# Side-chain changes in a minibinder against phosphoribosyl-ATP diphosphatase

The target was phosphoribosyl-ATP diphosphatase.

Target sequence: MKSLLADVAGFHQVCDLPVLAKPQFVPERAALRSALLAEECQETVDALARGDMEKIADGLADVIYVAIGTALEFGIPLERVWAEVHRSNMAKVDPVTGKVVKRSDGKVLKPEGWTPPDVLGALAVED

Starting binder sequence: QRLSDRELERIERHTLRRLRRADEPPDFYLSERHRELIREHYEYVLRRIRRARRERARGRGGGGDDEEEAQ

Modelled complex:
Amino acid sequence: MKSLLADVAGFHQVCDLPVLAKPQFVPERAALRSALLAEECQETVDALARGDMEKIADGLADVIYVAIGTALEFGIPLERVWAEVHRSNMAKVDPVTGKVVKRSDGKVLKPEGWTPPDVLGALAVED
Amino acid sequence: QRLSDRELERIERHTLRRLRRADEPPDFYLSERHRELIREHYEYVLRRIRRARRERARGRGGGGDDEEEAQ
């Protein structure tokens, strides 16, 4: 995660694109970042539908690149947010069996005491 | 200078590809407004990358053996 964030931050620095230090919604950037993300996602979905492995790989990298850029432009501490999402997902694993518990319809169940990701806490990180 | 000359060149080529796509009819669910925003963005990125490359070329006129990491 950290090396990818540094790579994209370097690109933003060269291009004089925003990198914010703390979380803030930036209304004038939202439409552009939405459009960039939608484009890369749709191209990846189309590549998946065609089975075009080169375009799938390129599309996945571009989606990640644009997503990280969006986090930088809105001051989102993506490494911390990622850690909470990962913790919450891994907390669905039963520590005795080492596997997630599934309902008869295949839905993943959450063990007792499971908590959702604390995204607000991750965003509250001070400089 | 955080990006190597090779990285700047790759970014320029990628930006030109994205601009060509912005000029084509959409293959998928992008609106005309989305296409215009994307075009303007990549035009701006292209100008910034080309500026950075020109500044590197002026600095490279002095010559340096260890200017970039190859890896």
């Amino acid at each position: 995660m950290k090396s990818l964030l540094a790579d994209v931050a370097g690109f933003h620095q060269v291009c004089d694109l925003p990198v914010l230090a703390k979380p803030q919604f930036v209304p004038e950037r939202a439409a552009l970042r939405s459009a960039l993300l939608a484009e890369e996602c749709q191209e990846t979905v189309d590549a998946l539908a065609r089975g075009d492995m080169e375009k799938i790989a390129d599309g996945l990298a571009d989606v990640i690149y644009v997503a990280i850029g969006t986090a930088l432009e809105f001051g989102i501490p993506l490494e911390r947010v990622w850690a909470e999402v990962h913790r919450s997902n891994m907390a669905k694993v039963d520590p005795v069996t080492g596997k997630v518990v599934k309902r008869s319809d295949g839905k993943v169940l959450k063990p007792e005491g499971w908590t959702p990701p604390d995204v607000l806490g991750a965003l509250a990180v001070e400089d | 200078q955080r990006l190597s000359d090779r990285e700047l060149e790759r970014i320029e080529r990628h930006t030109l590809r994205r601009l060509r796509r912005a000029d084509e009819p959409p293959d998928f669910y992008l609106s005309e407004r989305h296409r215009e925003l994307i075009r303007e963005h990549y035009e701006y990125v292209l100008r910034r990358i080309r500026r950075a490359r020109r500044e590197r070329a002026r600095g490279r006129g002095g010559g340096g053996d260890d200017e970039e990491e190859a890896q």

All structures were computed models of the binder with its target, and all outcomes were predictions drawn from them rather than measurements.

## The two helices and adjoining loops

Trial 1 changed the binder's R to H at position 2 and L to Q at position 37, and predicted binding was weaker. R2, in a loop, had no steady target contact, whereas L37 in helix 2 lay against target A31 and L32. A polar amide may have suited that nonpolar patch poorly, but the variant could not be placed reliably and neither change was tested alone. The starting design remained the parent sequence, on which the next changes were made.

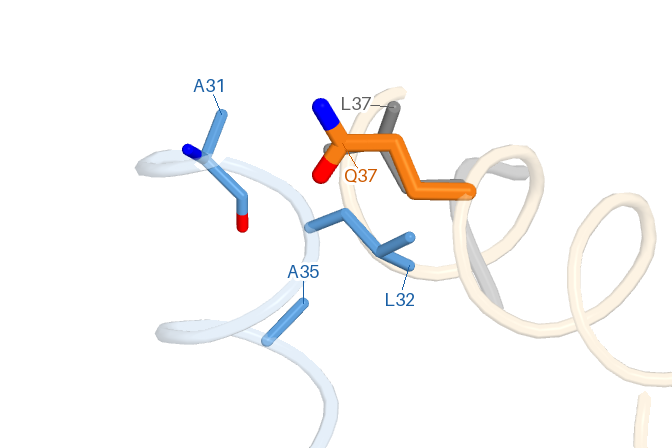
L to Q at position 37, overlaid on the parent's pose near target A31, L32 and A35, with the old side chain gray, the new one orange and target residues blue. Throughout, dashed lines are the polar contacts of just the one model drawn; the text counts only contacts that most of the models share.

Trial 2 changed I to M at position 11 and R to Y at position 21, both in helix 1. The modelled interaction stayed about the same. Methionine rested against target F11 as isoleucine had. Tyrosine still touched target E43 but lacked arginine's salt bridge, suggesting that this charge pair was dispensable here. Neither change was kept.

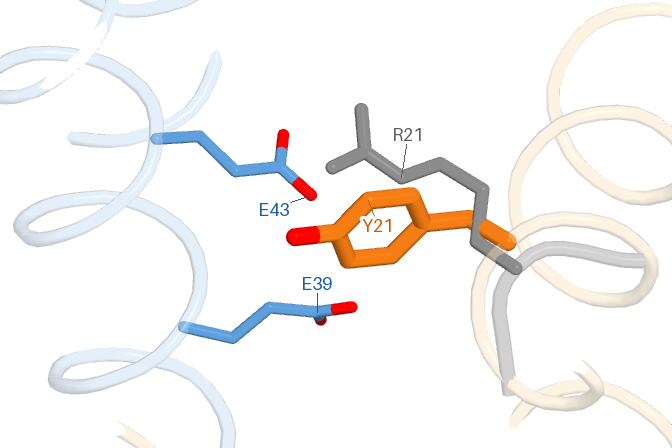
R to Y at position 21, beside target E39 and E43.

In trial 3, Y to G at position 44 and R to D at position 48 made predicted binding much weaker. Both original helix 2 residues had contacted target C15, and Y44 had also hydrogen-bonded to its backbone and lain against target L17. The variant had no reliable pose and was discarded. Glycine removed the ring and may have destabilized the helix, while aspartate may have been repelled by target D16.

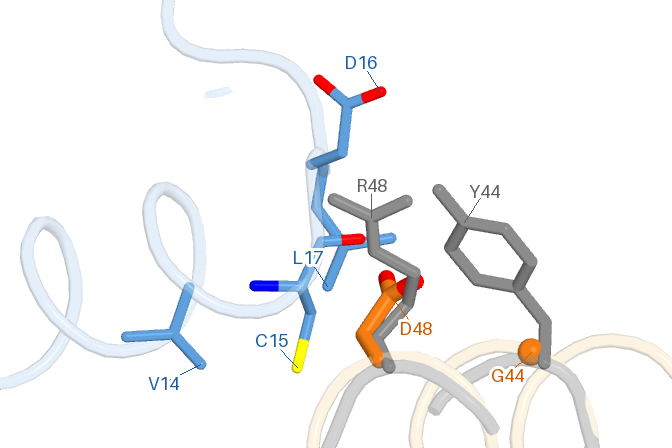
Y to G at position 44 and R to D at position 48, overlaid on the parent's pose near target V14, C15, D16 and L17.

Trial 4 combined R to K at position 21 with R to Y at position 48, and the predicted effect was neutral. Lysine preserved the salt bridge to target E43, while tyrosine lay against target C15 and also reached D16. Both positions appeared to tolerate these replacements, and the parent sequence was retained.

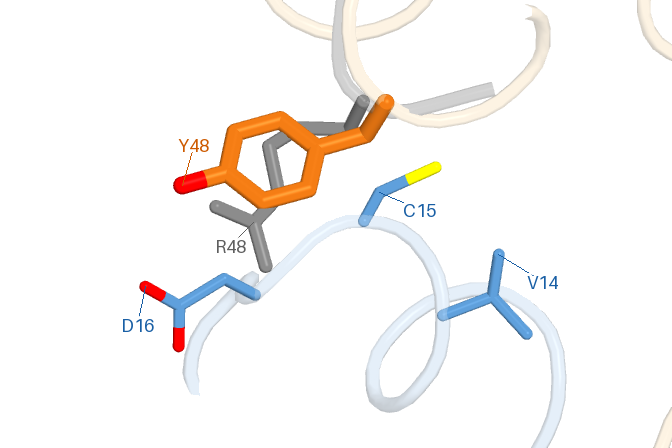
R to Y at position 48, beside target V14, C15 and D16.

Trial 5 changed R to K at position 18 and P to E at position 25, and the modelled interaction became much stronger. In helix 1, R18 had formed salt bridges with target E39, E40 and E43; lysine kept the last two and lay against E39. Loop position 25 had no steady target contact before or after. Elsewhere, binder H34 gained a hydrogen bond to the backbone of target A35, and binder L37 exchanged its contact with target L32 for one with A35. Lysine's smaller charged group may have fitted the acidic cluster better, although an effect of replacing the loop proline could not be excluded. Both changes entered the parent sequence.

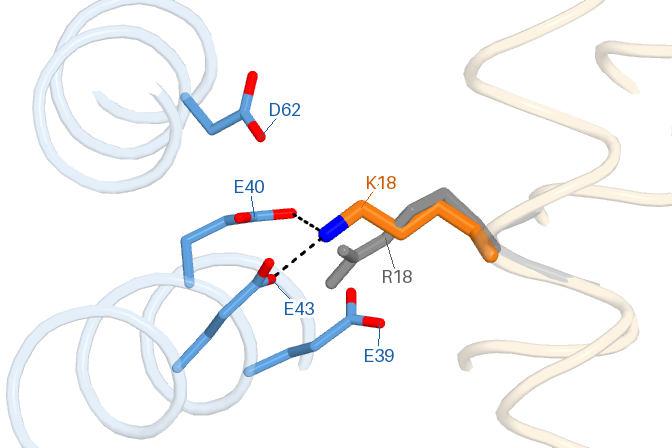
R to K at position 18, beside target E39, E40, E43 and D62.

## Helix 2 and the margins of the interface

Trial 6 changed H to V at position 34 and Y to H at position 44, leaving predicted binding essentially unchanged. Valine only grazed target A35 and lost the hydrogen bond to its backbone. Histidine at 44 kept the hydrogen bond to the backbone of target C15 but lost the contacts with D16 and L17. A new hydrogen bond from binder R48 to the backbone of target V14 may have offset these losses. The changes were not carried forward.

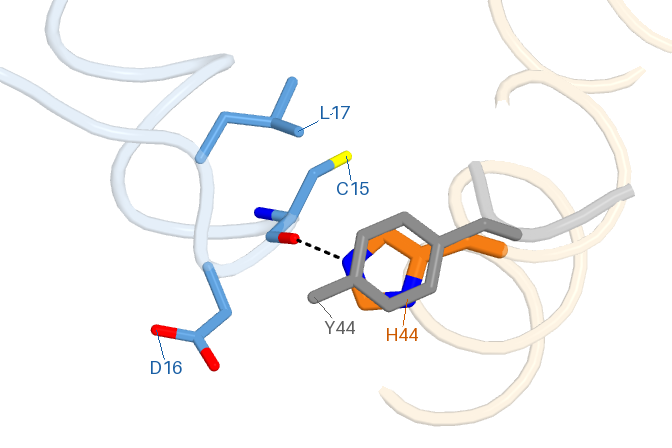
Y to H at position 44, beside target C15, D16 and L17.

In trial 7, E to A at position 32 and R to E at position 33 had no appreciable predicted effect. Both lay early in helix 2, where only R33 had brushed the target, at A31, and neither replacement made a steady contact. This peripheral location probably explained why even a charge reversal was tolerated. The parent sequence stayed as it was.

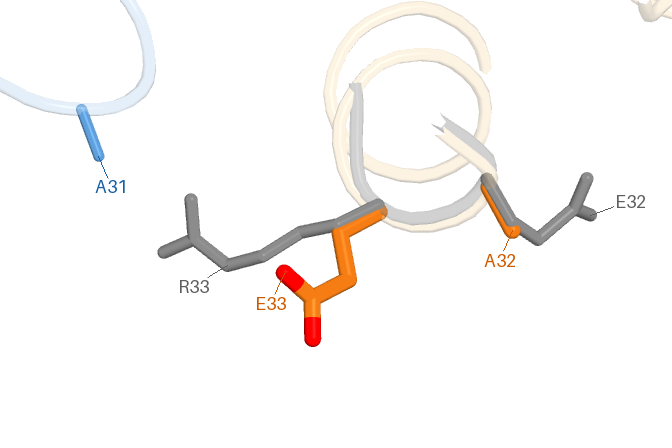
E to A at position 32 and R to E at position 33, with target A31.

Trial 8 changed Q to N at position 1 and A to V at position 52, and the modelled interaction held steady. The terminal glutamine had lightly touched target G10 and Q13, and asparagine added only a faint contact with V14. Position 52 in helix 2 skimmed target V14 with either side chain, so the extra bulk apparently buried little. Neither change was adopted.

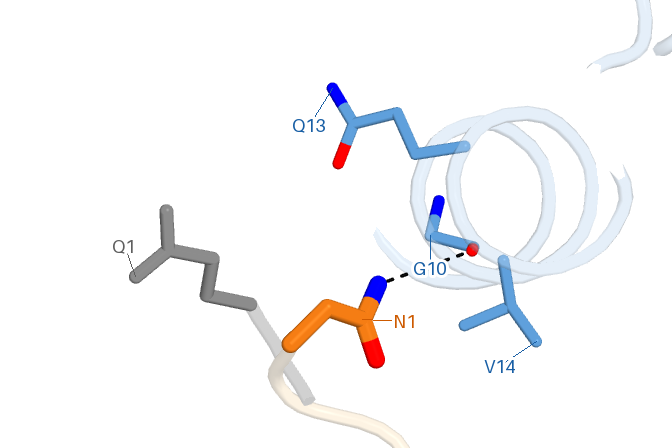
Q to N at position 1, with the parent overlaid on the variant's pose near target G10, Q13 and V14.

Trial 9 changed H to Q at position 34 and Y to V at position 44. The predicted effect was negative, and the variant was dropped. Glutamine stayed against target A35 without the backbone hydrogen bond, while valine lost all of tyrosine's contacts with target C15, D16 and L17. Contacts also shifted around binder loop residues 28 to 30. Because trial 6 had lost the hydrogen bond at position 34 without penalty, the loss at 44 was the likelier cause: valine's short side chain could not hydrogen-bond to the target backbone.

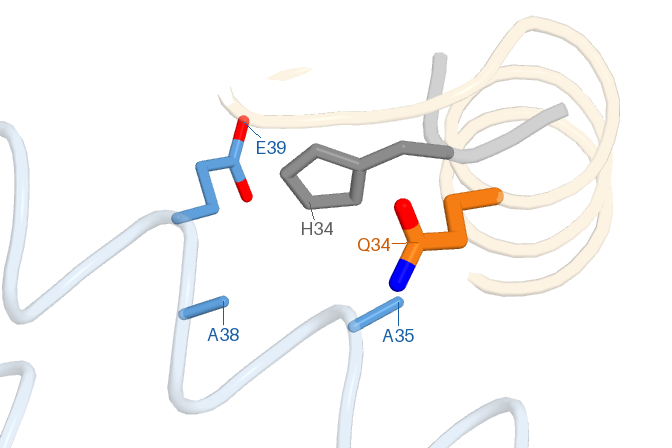
H to Q at position 34, beside target A35, A38 and E39.

Trial 10 paired H to N at position 14 with R to K at position 21, and predicted binding was similar to that of the parent sequence, which was kept. Asparagine lost a marginal contact between helix 1 and target D62. Lysine touched target E43 but lacked the salt bridges that R21 made to E39 and E43 in this parent, again suggesting that they contributed little.

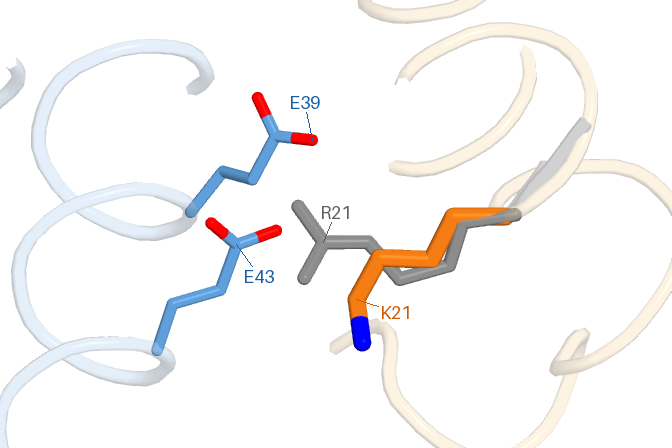
R to K at position 21, beside target E39 and E43.

## The center of the interface

In trial 11, K to Y at position 18 and H to M at position 41 made the modelled interaction much weaker. K18 had paired with target E40 and E43, and H41 in helix 2 had nestled among target L17, L32 and L36. No dependable pose emerged, and the changes were discarded. Removing the positive charge from the acidic cluster was a plausible cause, but its effect could not be separated from the loss of histidine.

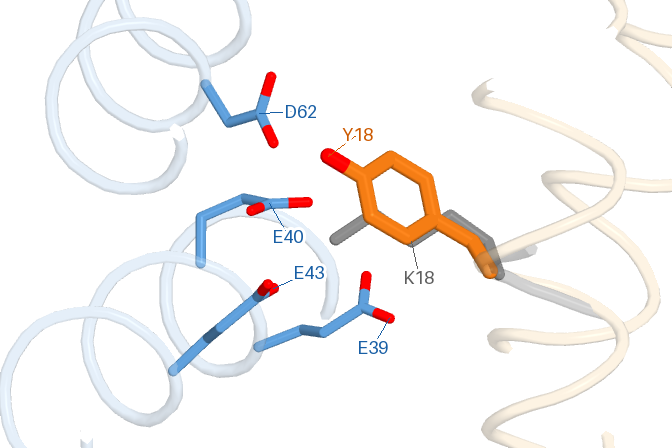
K to Y at position 18, overlaid on the parent's pose near target E39, E40, E43 and D62.

Trial 12 changed I to Y at position 38 and R to L at position 48, with a strongly negative predicted effect. I38 in helix 2 had fitted against target A35, L36 and E39, while R48 had touched target C15 and formed a salt bridge with D16. The variant could not be positioned with confidence and was not kept. Since an uncharged residue at 48 had been tolerated in trial 4, albeit in an earlier parent, crowding by the ring at 38 seemed the likelier explanation.

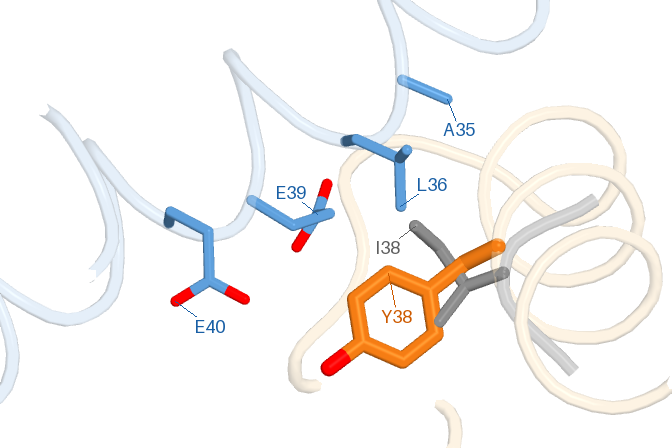
I to Y at position 38, with target A35, L36, E39 and E40.

Trial 13 changed R to Y at position 33 and H to L at position 41, and predicted binding was much weaker. Position 33 still only grazed target A31. Leucine kept histidine's contacts with target L32 and L36 but lost L17, and binder H34 lost its hydrogen bond to the target backbone. Together with trial 11, this suggested that histidine's flat shape or polarity mattered more than hydrophobicity among these leucines, although neither trial isolated it. The parent sequence was retained.

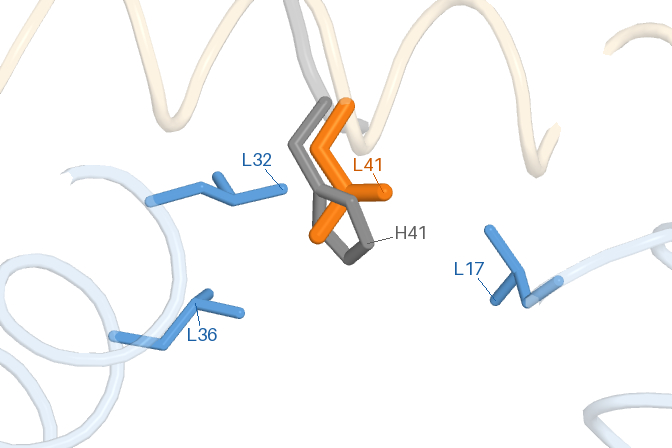
H to L at position 41, beside target L17, L32 and L36.

Trial 14 changed I to L at position 38 and R to K at position 48, and the modelled interaction became stronger. Leucine contacted the same target residues as isoleucine: A35, L36 and E39. Lysine kept the contact with target C15 and the salt bridge with D16, and now also lay against D16. Nearby, binder Y42 settled against target E39 and hydrogen-bonded to it, while binder H34 lost its hydrogen bond to target A35 and binder L37 its contact there. The altered branching at 38 may have allowed this repacking, but the gain could be assigned only to the pair. Both changes joined the parent sequence.

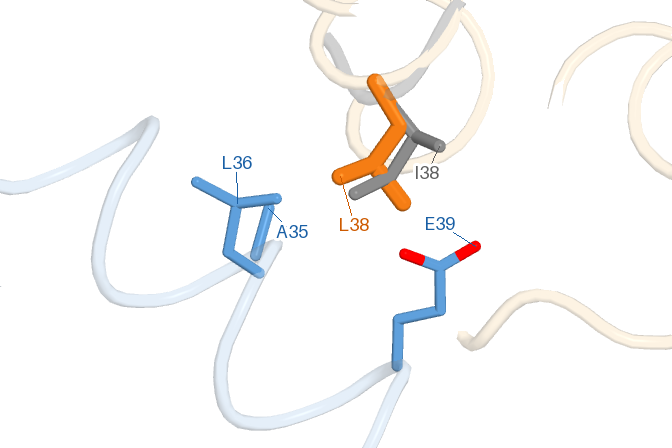
I to L at position 38, beside target A35, L36 and E39.

## Outer positions on both helices

In trial 15, R to A at position 10 and E to A at position 32 had a neutral predicted effect. Neither position, in helix 1 and helix 2 respectively, steadily contacted the target before or after, which probably explained why the charges were expendable despite small contact shifts elsewhere. The changes were not retained.

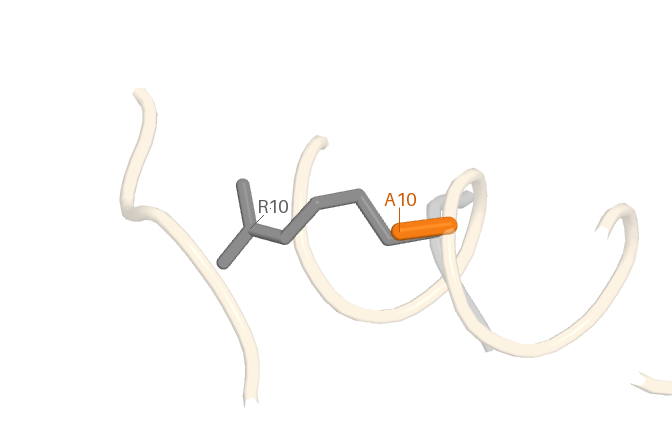
R to A at position 10, with no target residue close enough to be drawn.

Trial 16 changed H to F at position 14 and A to V at position 52, and predicted binding remained about the same. Phenylalanine rested against target D62, which histidine had only brushed, but a nonpolar ring probably gained little beside a carboxylate. Valine again skimmed target V14, and binder L3 lost its contact with target F11. The parent sequence was left unchanged.

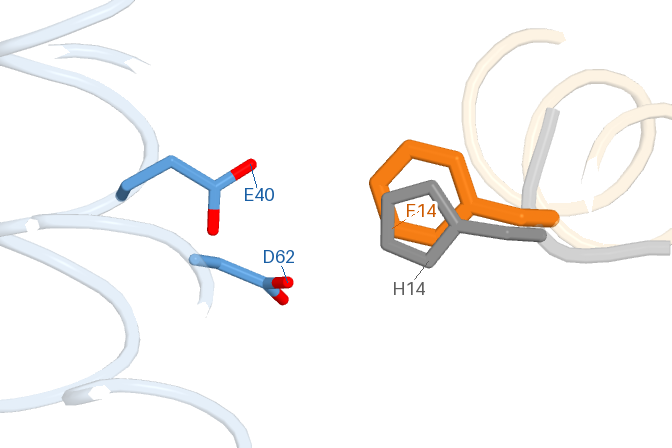
H to F at position 14, beside target E40 and D62.

## The whole interface

The best design was that of trial 14, with much stronger predicted binding than the start and a confidently modelled interface. It carried R to K at position 18, P to E at position 25, I to L at position 38 and R to K at position 48.

Final binder sequence: QRLSDRELERIERHTLRKLRRADEEPDFYLSERHRELLREHYEYVLRKIRRARRERARGRGGGGDDEEEAQ

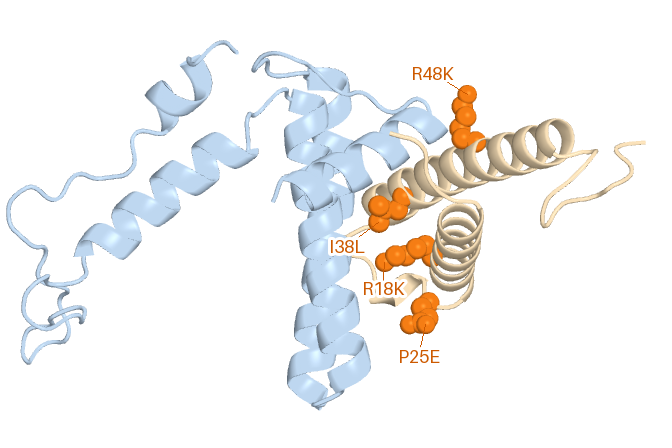
The final complex, with the target pale blue, the binder pale orange and the side chains that differ from the start shown as orange spheres.

The predictions favored a positive side chain at binder position 18, facing target E39, E40 and E43, with lysine preferred when accompanied by E25. Along helix 2, they favored an aliphatic residue at 38 against target A35 and L36, histidine at 41 among target L17, L32 and L36, and a hydrogen-bonding ring, tyrosine or histidine, at 44 beside the backbone of target C15. Leucine at 38 with lysine at 48, next to target D16, was the best pairing tried. Binder L3, I11, V45 and I49 supplied nonpolar contacts around target F11, V14 and C15, although only I11 was varied.

The changes tried at positions 1, 10, 14, 21, 32 and 52 made little predicted difference. With the caveat that all changes came in pairs, the predictions disfavored a polar residue at 37, tyrosine at 18 or 38, leucine or methionine at 41, glycine or valine at 44, and an acidic residue at 48.